Designing a minibinder against a PIN domain-containing protein

The target sequence: MRVFLDTNILLDCLLERGPLSKDSRLCFKSCVGKGIIMLMSDLSVANINYITRKDYNRAEFNAAILKLTEFVDIVEVGSSYILEALYLDWKDFEDSLQYLSAMQAQADCIVTRNIKDYEASALEVLTPHDFISKYL

The starting binder, 64 residues long: MSRRLSRRERRRRERKRELMADLVLMMFLALRIMADGDASEEEREEASEAFDRAEKAMEELRAQ

Predicted starting complex, target first:
Amino acid sequence: MRVFLDTNILLDCLLERGPLSKDSRLCFKSCVGKGIIMLMSDLSVANINYITRKDYNRAEFNAAILKLTEFVDIVEVGSSYILEALYLDWKDFEDSLQYLSAMQAQADCIVTRNIKDYEASALEVLTPHDFISKYL
Amino acid sequence: MSRRLSRRERRRRERKRELMADLVLMMFLALRIMADGDASEEEREEASEAFDRAEKAMEELRAQ
């Protein structure tokens, strides 16, 4: 099973942001334990680095991210996906890029904070709570 | 040696992976404490040591 984690779920899990942090961490830990493949886009890594640039020590934060990549595979956003995202015209362009990356990486589902953000998705879209209930 | 994992070996590998996941989360918790303006200097120093220990423990577990 291959699970794509969007940027906000990664932030919730790693930085304890918002009401989904506990479920996001449980989802992450359980997937690692059960050998479920987790995916994130290269765009998410760049965004997390940008969001944390002023508050966290860069070398230490980067070291922690490198350890995370041992458990969450980075999938590329290619130029063809950028062009396709421009044609899809989703309300949130970043979400469309993440969706296309998940599709290309053959993800079975997307885990997100708000399933409405991915309502046009051909993939199953779940919150961390719903993913835990259905698959863990 | 075994062509398929025994139930005991499968549980051991699962526990090791879960420990590795906990260590990653501990590294991020330590970073948050080190960045917290309300944390004492002692708390930040302890967090810095915890970060280093978690990173080292992951390297040691990976080598096993």
């Amino acid at each position: 099973m291959r699970v794509f984690l969007d940027t906000n779920i990664l932030l919730d899990c790693l930085l304890e942001r918002g009401p989904l942090s506990k479920d996001s961490r449980l989802c992450f830990k359980s997937c690692v334990g059960k050998g479920i493949i987790m995916l994130m886009s290269d765009l998410s890594v760049a965004n997390i680095n940008y969001i944390t640039r002023k508050d966290y020590n860069r070398a230490e934060f980067n070291a922690a991210i490198l350890k995370l990549t041992e458990f969450v595979d980075i999938v590329e956003v290619g130029s063809s996906y950028i062009l396709e995202a421009l044609y899809l015209d989703w309300k949130d362009f970043e979400d469309s890029l993440q969706y296309l990356s998940a599709m290309q990486a053959q993800a079975d589902c997307i885990v997100t904070r708000n399933i409405k953000d991915y309502e046009a998705s051909a993939l199953e879209v779940l919150t961390p709570h719903d993913f835990i209930s259905k698959y863990l | 040696m075994s062509r398929r994992l025994s139930r005991r070996e499968r549980r051991r590998r699962e526990r090791k992976r879960e420990l590795m996941a906990d260590l990653v989360l501990m590294m991020f918790l330590a970073l948050r404490i080190m960045a917290d303006g309300d944390a004492s200097e002692e708390e930040r120093e302890e967090a810095s040591e915890a970060f280093d220990r978690a990173e080292k423990a992951m390297e040691e577990l990976r080598a096993q």

The site is largely helical. Target residues Leu14, Phe28, Val32, Phe61, Ile65, Leu68 and Phe71 supply a nonpolar surface, bordered by Tyr56 and the charges of Glu16, Arg25, Lys29, Glu60, Lys67 and Glu70. The binder lays its first helix across this surface, while its second runs beside the target's Glu60 to Phe71 stretch. All structures and outcomes here are model predictions, and experiments might show something different. Each variant is compared with the parent, the best design so far, and every swap is in the binder.

1. What happens when Arg17→Leu, Leu25→Met, Ala35→Leu and Met58→Phe come together? Arg17 hydrogen-bonds to the target backbone at Val32 and Gly33. Leu25 rests on target Arg25 and Phe28, Ala35 on target Tyr56, and Met58 on target Lys67 and Phe71. The variant ranks far worse. Met25 adds target Cys13 and Phe58 adds target Glu70, but Leu17 only grazes the surface, and binder Leu31 loses target Tyr56. Leucine's side chain cannot replace the arginine's hydrogen bonds, a plausible cost, though the swaps cannot be separated.

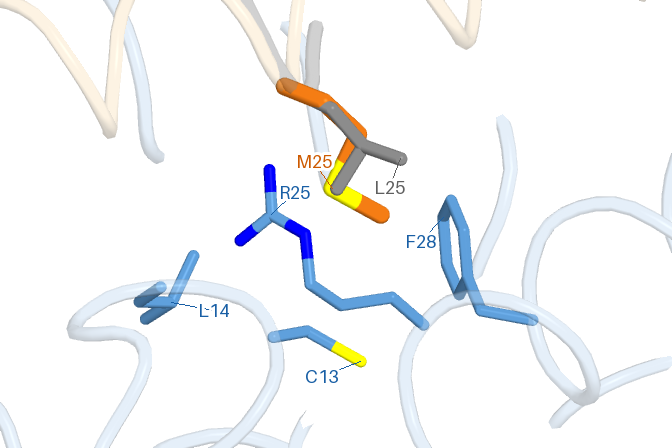
Leu25→Met beside target Cys13, Leu14, Arg25 and Phe28, with the old side chain gray, the new one orange and target residues blue. Only one of the repeated predictions is pictured each time, with dashes for its possible hydrogen bonds; the discussion ignores those that don't recur across predictions.

2. How does the binder take Glu14→Leu, Arg17→Asp, Glu18→Lys and Met58→Leu? The first three old residues gather around target Gly33, Glu18 also touches target Lys29, and Met58 lies on target Lys67 and Phe71. This one ranks worse. The binder adopts another pose, with positions 14, 17 and 18 making no lasting contact and Leu58 moving to target Glu16. Perhaps the first helix has lost its hold near Gly33.

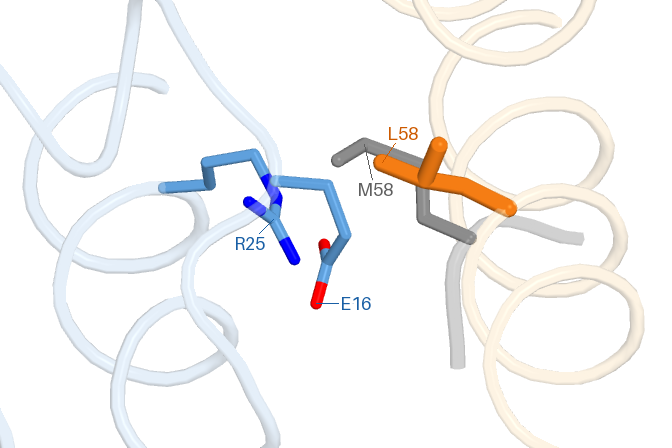
Met58→Leu near target Glu16 and Arg25, with the old binder overlaid on the new pose.

3. What does Val24→Phe do, at a position nestled against target Lys67, Leu68 and Phe71? It ranks far worse, and no reliable pose emerges. Valine is compact and already sits close to the target helix, so the likely explanation is that a phenyl ring needs more room than there is.

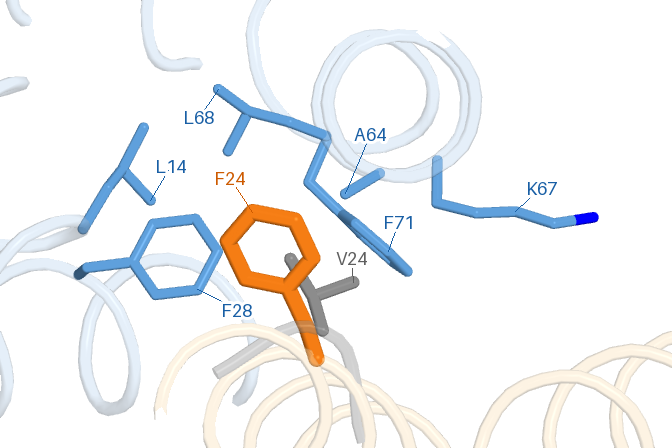
Val24→Phe overlaid on the parent's pose, among target Leu14, Phe28, Ala64, Lys67, Leu68 and Phe71.

4. And Glu18→Leu, where the glutamate lies against target Lys29 and Gly33? The variant ranks better and becomes the parent. Leu18 covers target Val32 and Gly33, and binder Ala21 gains target Phe71, although binder Arg17 no longer packs on target Val32, nor Met58 on target Phe71. The glutamate made no salt bridge despite the nearby lysine, so a nonpolar side chain probably makes better use of this patch.

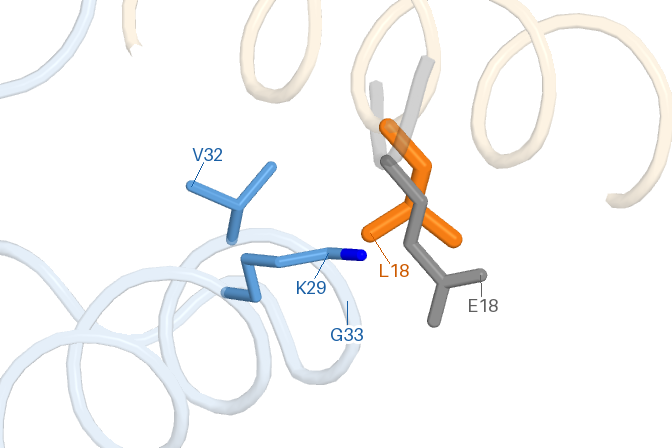
Glu18→Leu with target Lys29, Val32 and Gly33.

5. What about Leu25→Phe, given that the leucine now rests on target Phe28 and Lys29? The result ranks far worse. The binder settles in a different pose, with Phe25 against target Ala64 and Lys67, across the site from where the leucine sat. In this parent, the larger ring seems to favor another arrangement of the whole binder.

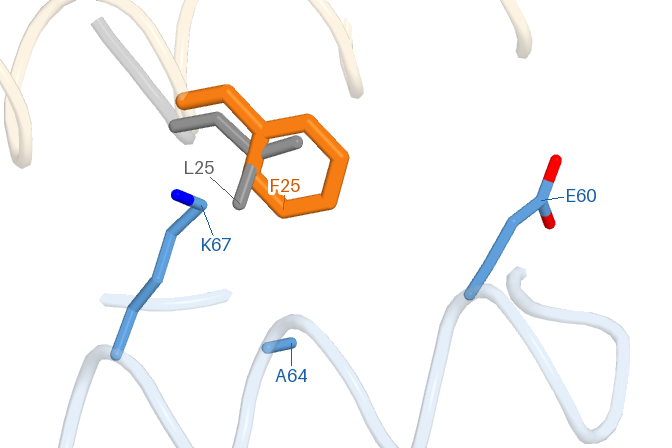
Leu25→Phe near target Glu60, Ala64 and Lys67, with the old binder overlaid on the new pose.

6. How much does Met27→Leu matter, when the methionine lies along target Ala64 and Lys67? A great deal: the variant ranks far worse. The pose changes, leaving Leu27 just brushing target Cys13 and Arg25. Both side chains are nonpolar and similar in size, so shape is the likely issue, with flexible, unbranched methionine fitting where branched leucine does not.

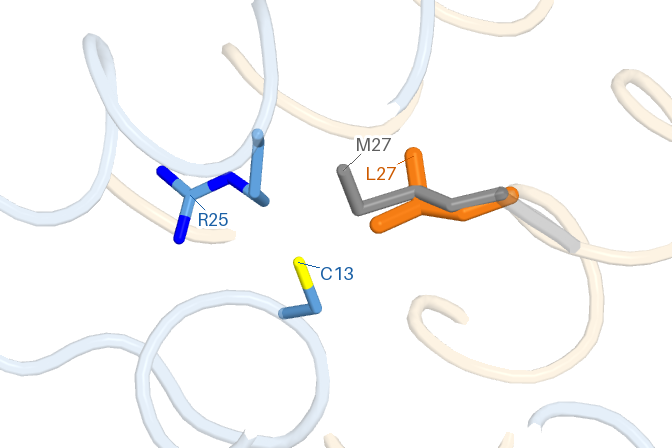
Met27→Leu near target Cys13 and Arg25, with the old binder overlaid on the new pose.

7. What comes of Leu29→Asp, at a position with no lasting target contact? The ranking is about the same, and the parent stays. Asp29 forms a salt bridge with target Arg25 but also comes close to the like charge of target Glu16. Attraction and repulsion may cancel, which is why a new charge must be judged against all its neighbors.

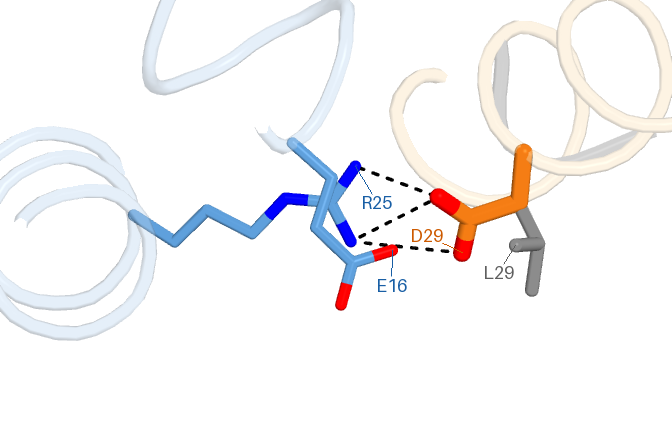
Leu29→Asp with target Glu16 and Arg25.

8. Where do Glu14→Arg, Leu25→Phe, Ser48→Lys and Met58→Phe lead together? Glu14 touches target Gly33, Leu25 target Phe28 and Lys29, and Met58 target Lys67, while Ser48 has no steady partner. The combination ranks better, and all four swaps pass into the new parent. Arg14 stays on target Gly33, and Lys48 forms a salt bridge with target Glu60. Phe25 nestles among target Cys13, Leu14, Arg25, Phe28 and Lys29, while Phe58 spans target Lys67, Glu70 and Phe71. Binder Arg17 now hydrogen-bonds to the backbone of target Glu70, though binder Ala21 and Val24 give up some packing. Phe25 alone moved the binder in variant 5, so its companions may help hold the pose, but no single swap can claim the gain.

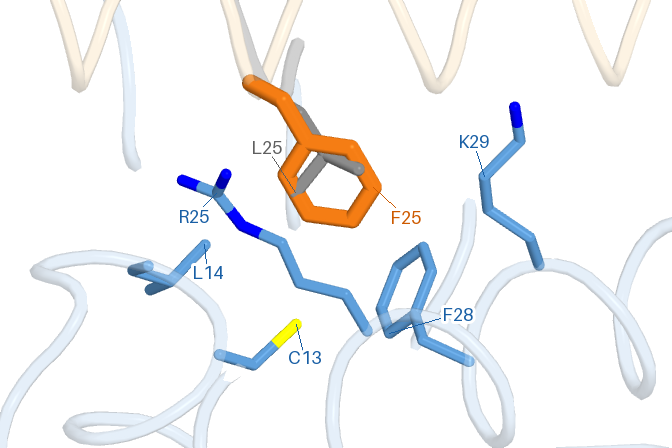
Leu25→Phe among target Cys13, Leu14, Arg25, Phe28 and Lys29.

9. What follows from Leu18→His, Asp22→Asn, Leu31→Phe and Phe51→Tyr? Leu18 covers target Lys29, Val32 and Gly33, and Asp22 pairs with that lysine. Leu31 sits among target Tyr56, Glu60 and Phe61, and Phe51 rests on the same glutamate. The variant ranks far worse, with no trustworthy pose. Removing a salt bridge, making position 18 more polar and adding bulk near target Glu60 could each contribute.

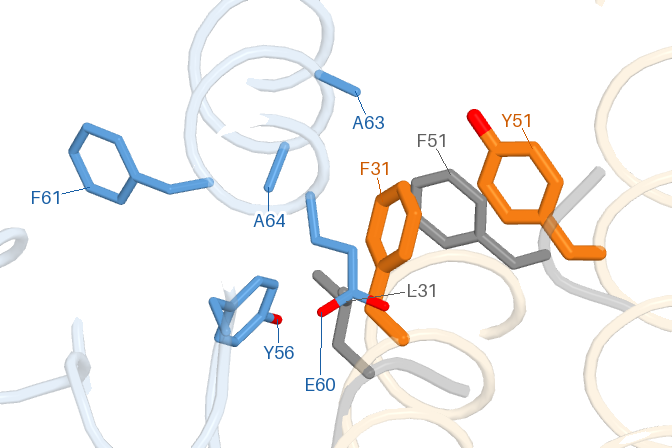
Leu31→Phe and Phe51→Tyr with target Tyr56, Glu60, Phe61, Ala63 and Ala64.

10. How do Ala21→Leu, Met27→Gln, Glu55→Lys and Arg62→Asn fare? Ala21 touches target Phe71, and Met27 target Ala64 and Lys67. Glu55 makes a salt bridge to that lysine, and Arg62 to target Glu70. Together they rank far worse, and the binder cannot be placed with confidence. Leucine may crowd the space alanine occupied, glutamine makes a nonpolar contact polar, and Lys55 would face a like charge, but their shares are unknown.

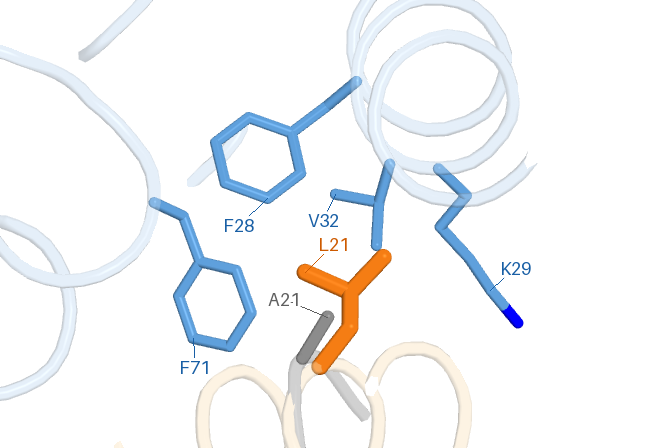
Ala21→Leu overlaid on the parent's pose, beside target Phe28, Lys29, Val32 and Phe71.

11. Suppose Leu18→Glu, Phe25→Leu and Phe58→Met restore three starting residues, along with Ala63→Lys: what then? Leu18 and Phe25 cover the target from Cys13 across to Gly33, Phe58 spans target Lys67, Glu70 and Phe71, and Ala63 has no steady contact. This variant ranks worse. Glu18 keeps only target Gly33, Leu25 loses target Cys13 and Leu14, Met58 keeps only target Lys67, and Lys63 finds no partner. Binder Ala21 and Val24 regain some packing, apparently too little to make up for the lost coverage.

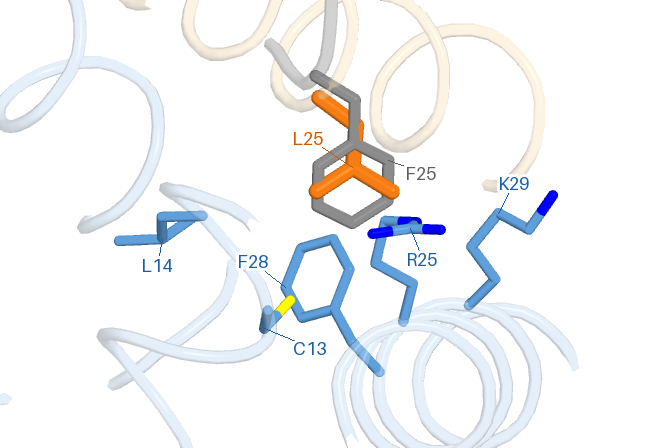
Phe25→Leu among target Cys13, Leu14, Arg25, Phe28 and Lys29.

12. What is the effect of Arg32→Gln, where the arginine lies on target Leu15 and Tyr56 and forms a salt bridge with target Glu16? The ranking hardly moves, so the parent is kept. Gln32 loses the glutamate but retains the leucine and tyrosine, and binder Arg14 gains a hydrogen bond to the backbone of target Gly33. The salt bridge seems dispensable, perhaps because water competes for charges at the rim.

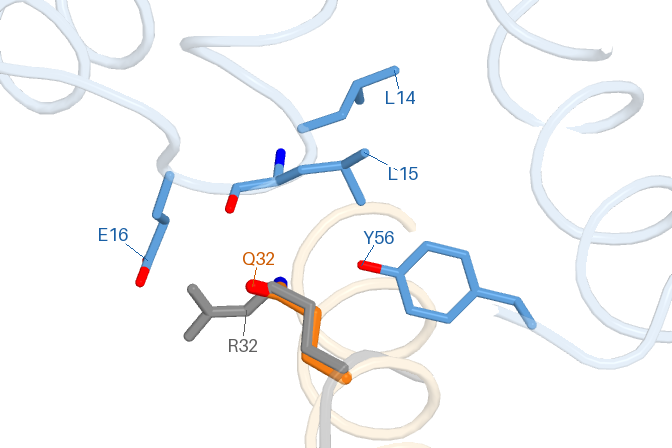
Arg32→Gln with target Leu14, Leu15, Glu16 and Tyr56.

13. What does Phe58→Gln change, with the ring lying across target Lys67, Glu70 and Phe71? It ranks worse. Gln58 reaches only the lysine, and binder Arg17 leaves target Glu70 and Phe71 to hydrogen-bond with the backbone of target Val32. This lone swap supports a role for the ring, which probably covers target Phe71 and the carbon stems of its charged neighbors better than glutamine can.

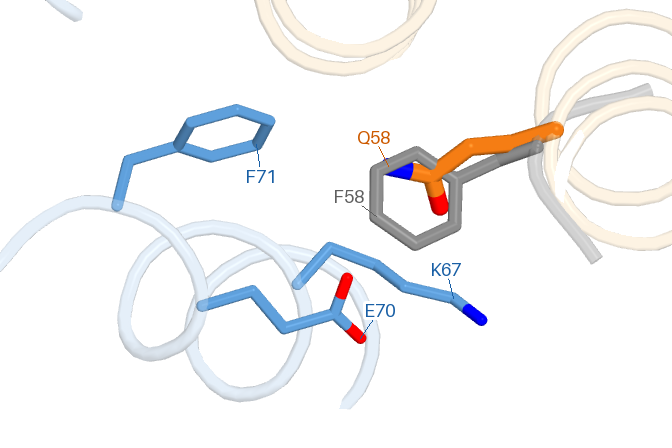
Phe58→Gln with target Lys67, Glu70 and Phe71.

14. How does the design respond to Phe25→Glu, Phe28→Val, Phe51→Gly and Arg62→His? Phe25 sits between target Leu14 and Phe28, and the binder's own Phe28 meets target Leu14, Phe61, Ala64 and Ile65. Phe51 touches target Glu60, and Arg62 target Glu70. The variant ranks far worse and has no dependable pose. Losing the central rings probably strips away much of the nonpolar interface, and glycine may also loosen the second helix.

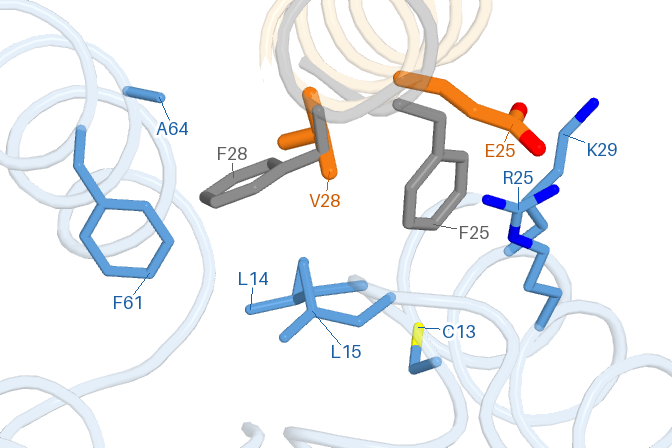
Phe25→Glu and Phe28→Val overlaid on the parent's pose, with target Cys13, Leu14, Leu15, Arg25, Lys29, Phe61 and Ala64.

15. What happens with Arg62→Leu, when the arginine pairs with target Glu70 but also lies near target Lys67? The variant ranks level with the parent and is not kept. Leu62 still rests on the glutamate, shedding both the salt bridge and the like-charge encounter, which may offset each other. This suggests that losing Arg62 was not the main trouble in variants 10 and 14.

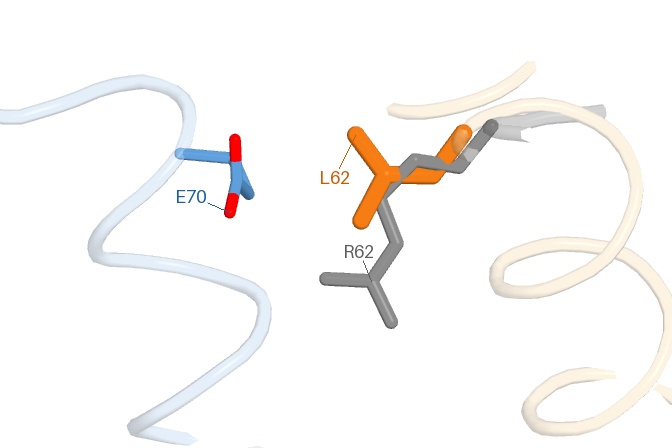
Arg62→Leu beside target Glu70.

16. And Asp38→Glu, in the loop between the binder's helices, with no regular target contact? The ranking is essentially unchanged, and the parent stands. Glu38 finds no partner either, and a slightly longer acid away from the interface presumably has little to alter.

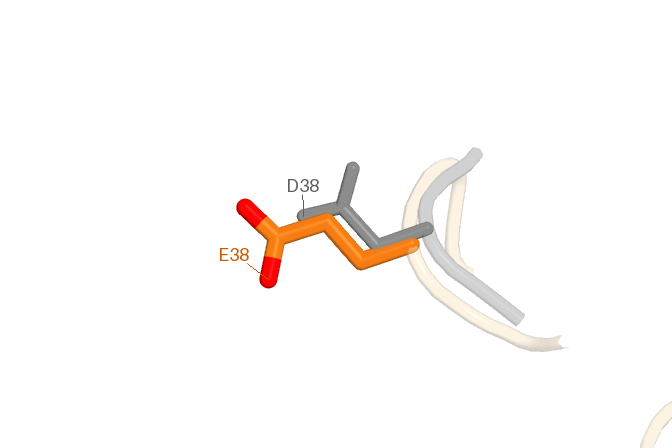
Asp38→Glu, with no target residue close enough to be drawn.

17. What do Arg14→Tyr, Arg17→Glu, Met34→Ile and Glu59→Arg add up to? Arg14 touches target Gly33, while Arg17 bonds to the backbone of target Glu70 and lies on target Phe71. Met34 grazes target Glu60, and Glu59 pairs with target Lys67. The set ranks worse. Tyr14 adds target Gly35 and Ile34 changes little, but Glu17 and Arg59 scarcely reach the target, and binder Lys48 loses target Glu60. The two charge reversals are plausible causes, since they remove a hydrogen bond and a salt bridge.

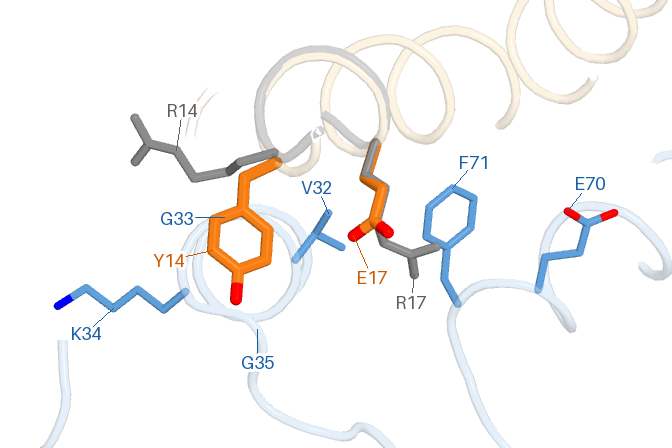
Arg14→Tyr and Arg17→Glu with target Val32, Gly33, Lys34, Gly35, Glu70 and Phe71.

18. What about Arg14→Asn, Leu18→Asp, Leu31→Trp and Glu59→Tyr? Arg14 and Leu18 meet target Gly33, the leucine also covering target Lys29 and Val32. Leu31 sits among target Tyr56, Glu60 and Phe61, and Glu59 pairs with target Lys67. The variant ranks worse, despite many new contacts. Asn14 hydrogen-bonds to the backbone of target Gly33, Asp18 pairs with target Lys29, and Tyr59 hydrogen-bonds to target Lys67. Trp31 spreads over target Thr52, Asp55 and Asn57 and bonds to the backbone there at Tyr56 and Asn57. However, position 18 leaves target Val32, and binder Arg32 and Ala35 lose target Tyr56. The polar gains may not repay the lost packing.

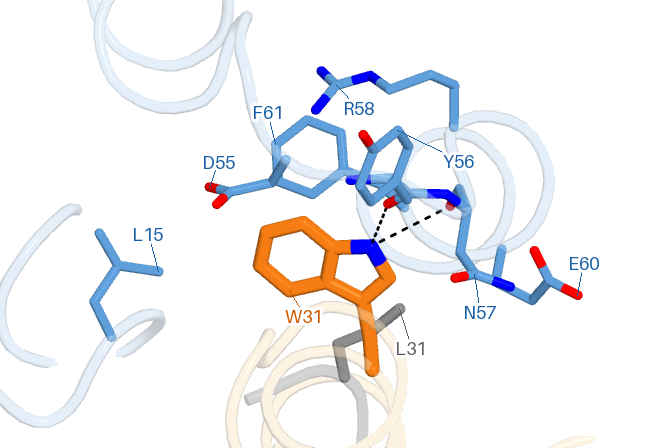
Leu31→Trp among target Leu15, Asp55, Tyr56, Asn57, Arg58, Glu60 and Phe61.

19. What does Glu59→Asp do, where the glutamate both packs on target Lys67 and forms a salt bridge with it? It ranks about the same, leaving the parent in place. The shorter Asp59 gives up the packing but keeps the salt bridge, suggesting that charge matters more than length here.

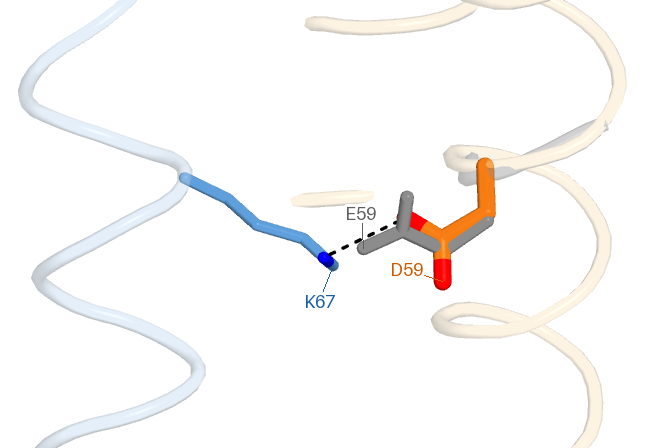
Glu59→Asp beside target Lys67.

The best design overall is variant 8, which carries Glu14→Arg, Glu18→Leu, Leu25→Phe, Ser48→Lys and Met58→Phe. It ranks better than the start, and its interface is predicted with confidence.

Its sequence: MSRRLSRRERRRRRRKRLLMADLVFMMFLALRIMADGDASEEEREEAKEAFDRAEKAFEELRAQ

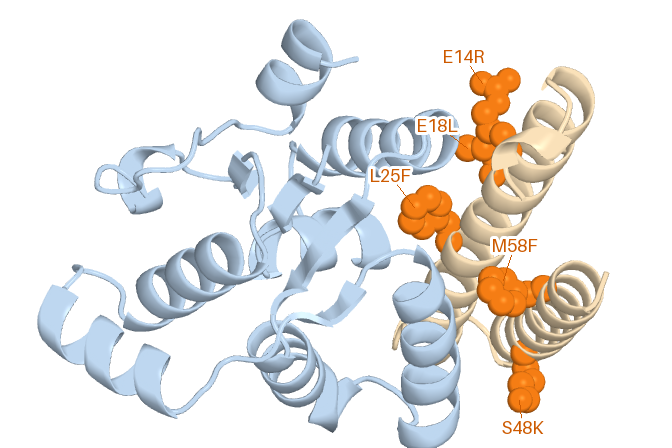
The whole final complex, with the target pale blue, the binder pale orange and side chains that differ from the start as orange spheres.

What does this target want from a binder? The predictions favor a closely fitted nonpolar face on the first helix: leucine at 18 over target Val32 and Gly33, compact valine at 24 against target Leu68, and flexible methionine at 27 along target Ala64. Binder Phe25 and Phe28 flank target Leu14, although Phe25 succeeds only in company and Phe28 is never tested alone. On the second helix, phenylalanine at 58 is favored against target Lys67, Glu70 and Phe71.

Around this core, the favored design keeps Arg17 bonded to the target backbone, acids at 22, 55 and 59 facing target Lys29 and Lys67, and Lys48 facing target Glu60, with the evidence coming mostly from grouped swaps. Binder positions 29, 32, 38 and 62 tolerate the single changes tried, and either acid serves at 59. The predictions argue against a bulky ring at 24, leucine at 27 and glutamine at 58, and more tentatively against reversing the charges at 17, 55 and 59 or trading nonpolar packing for extra polar contacts.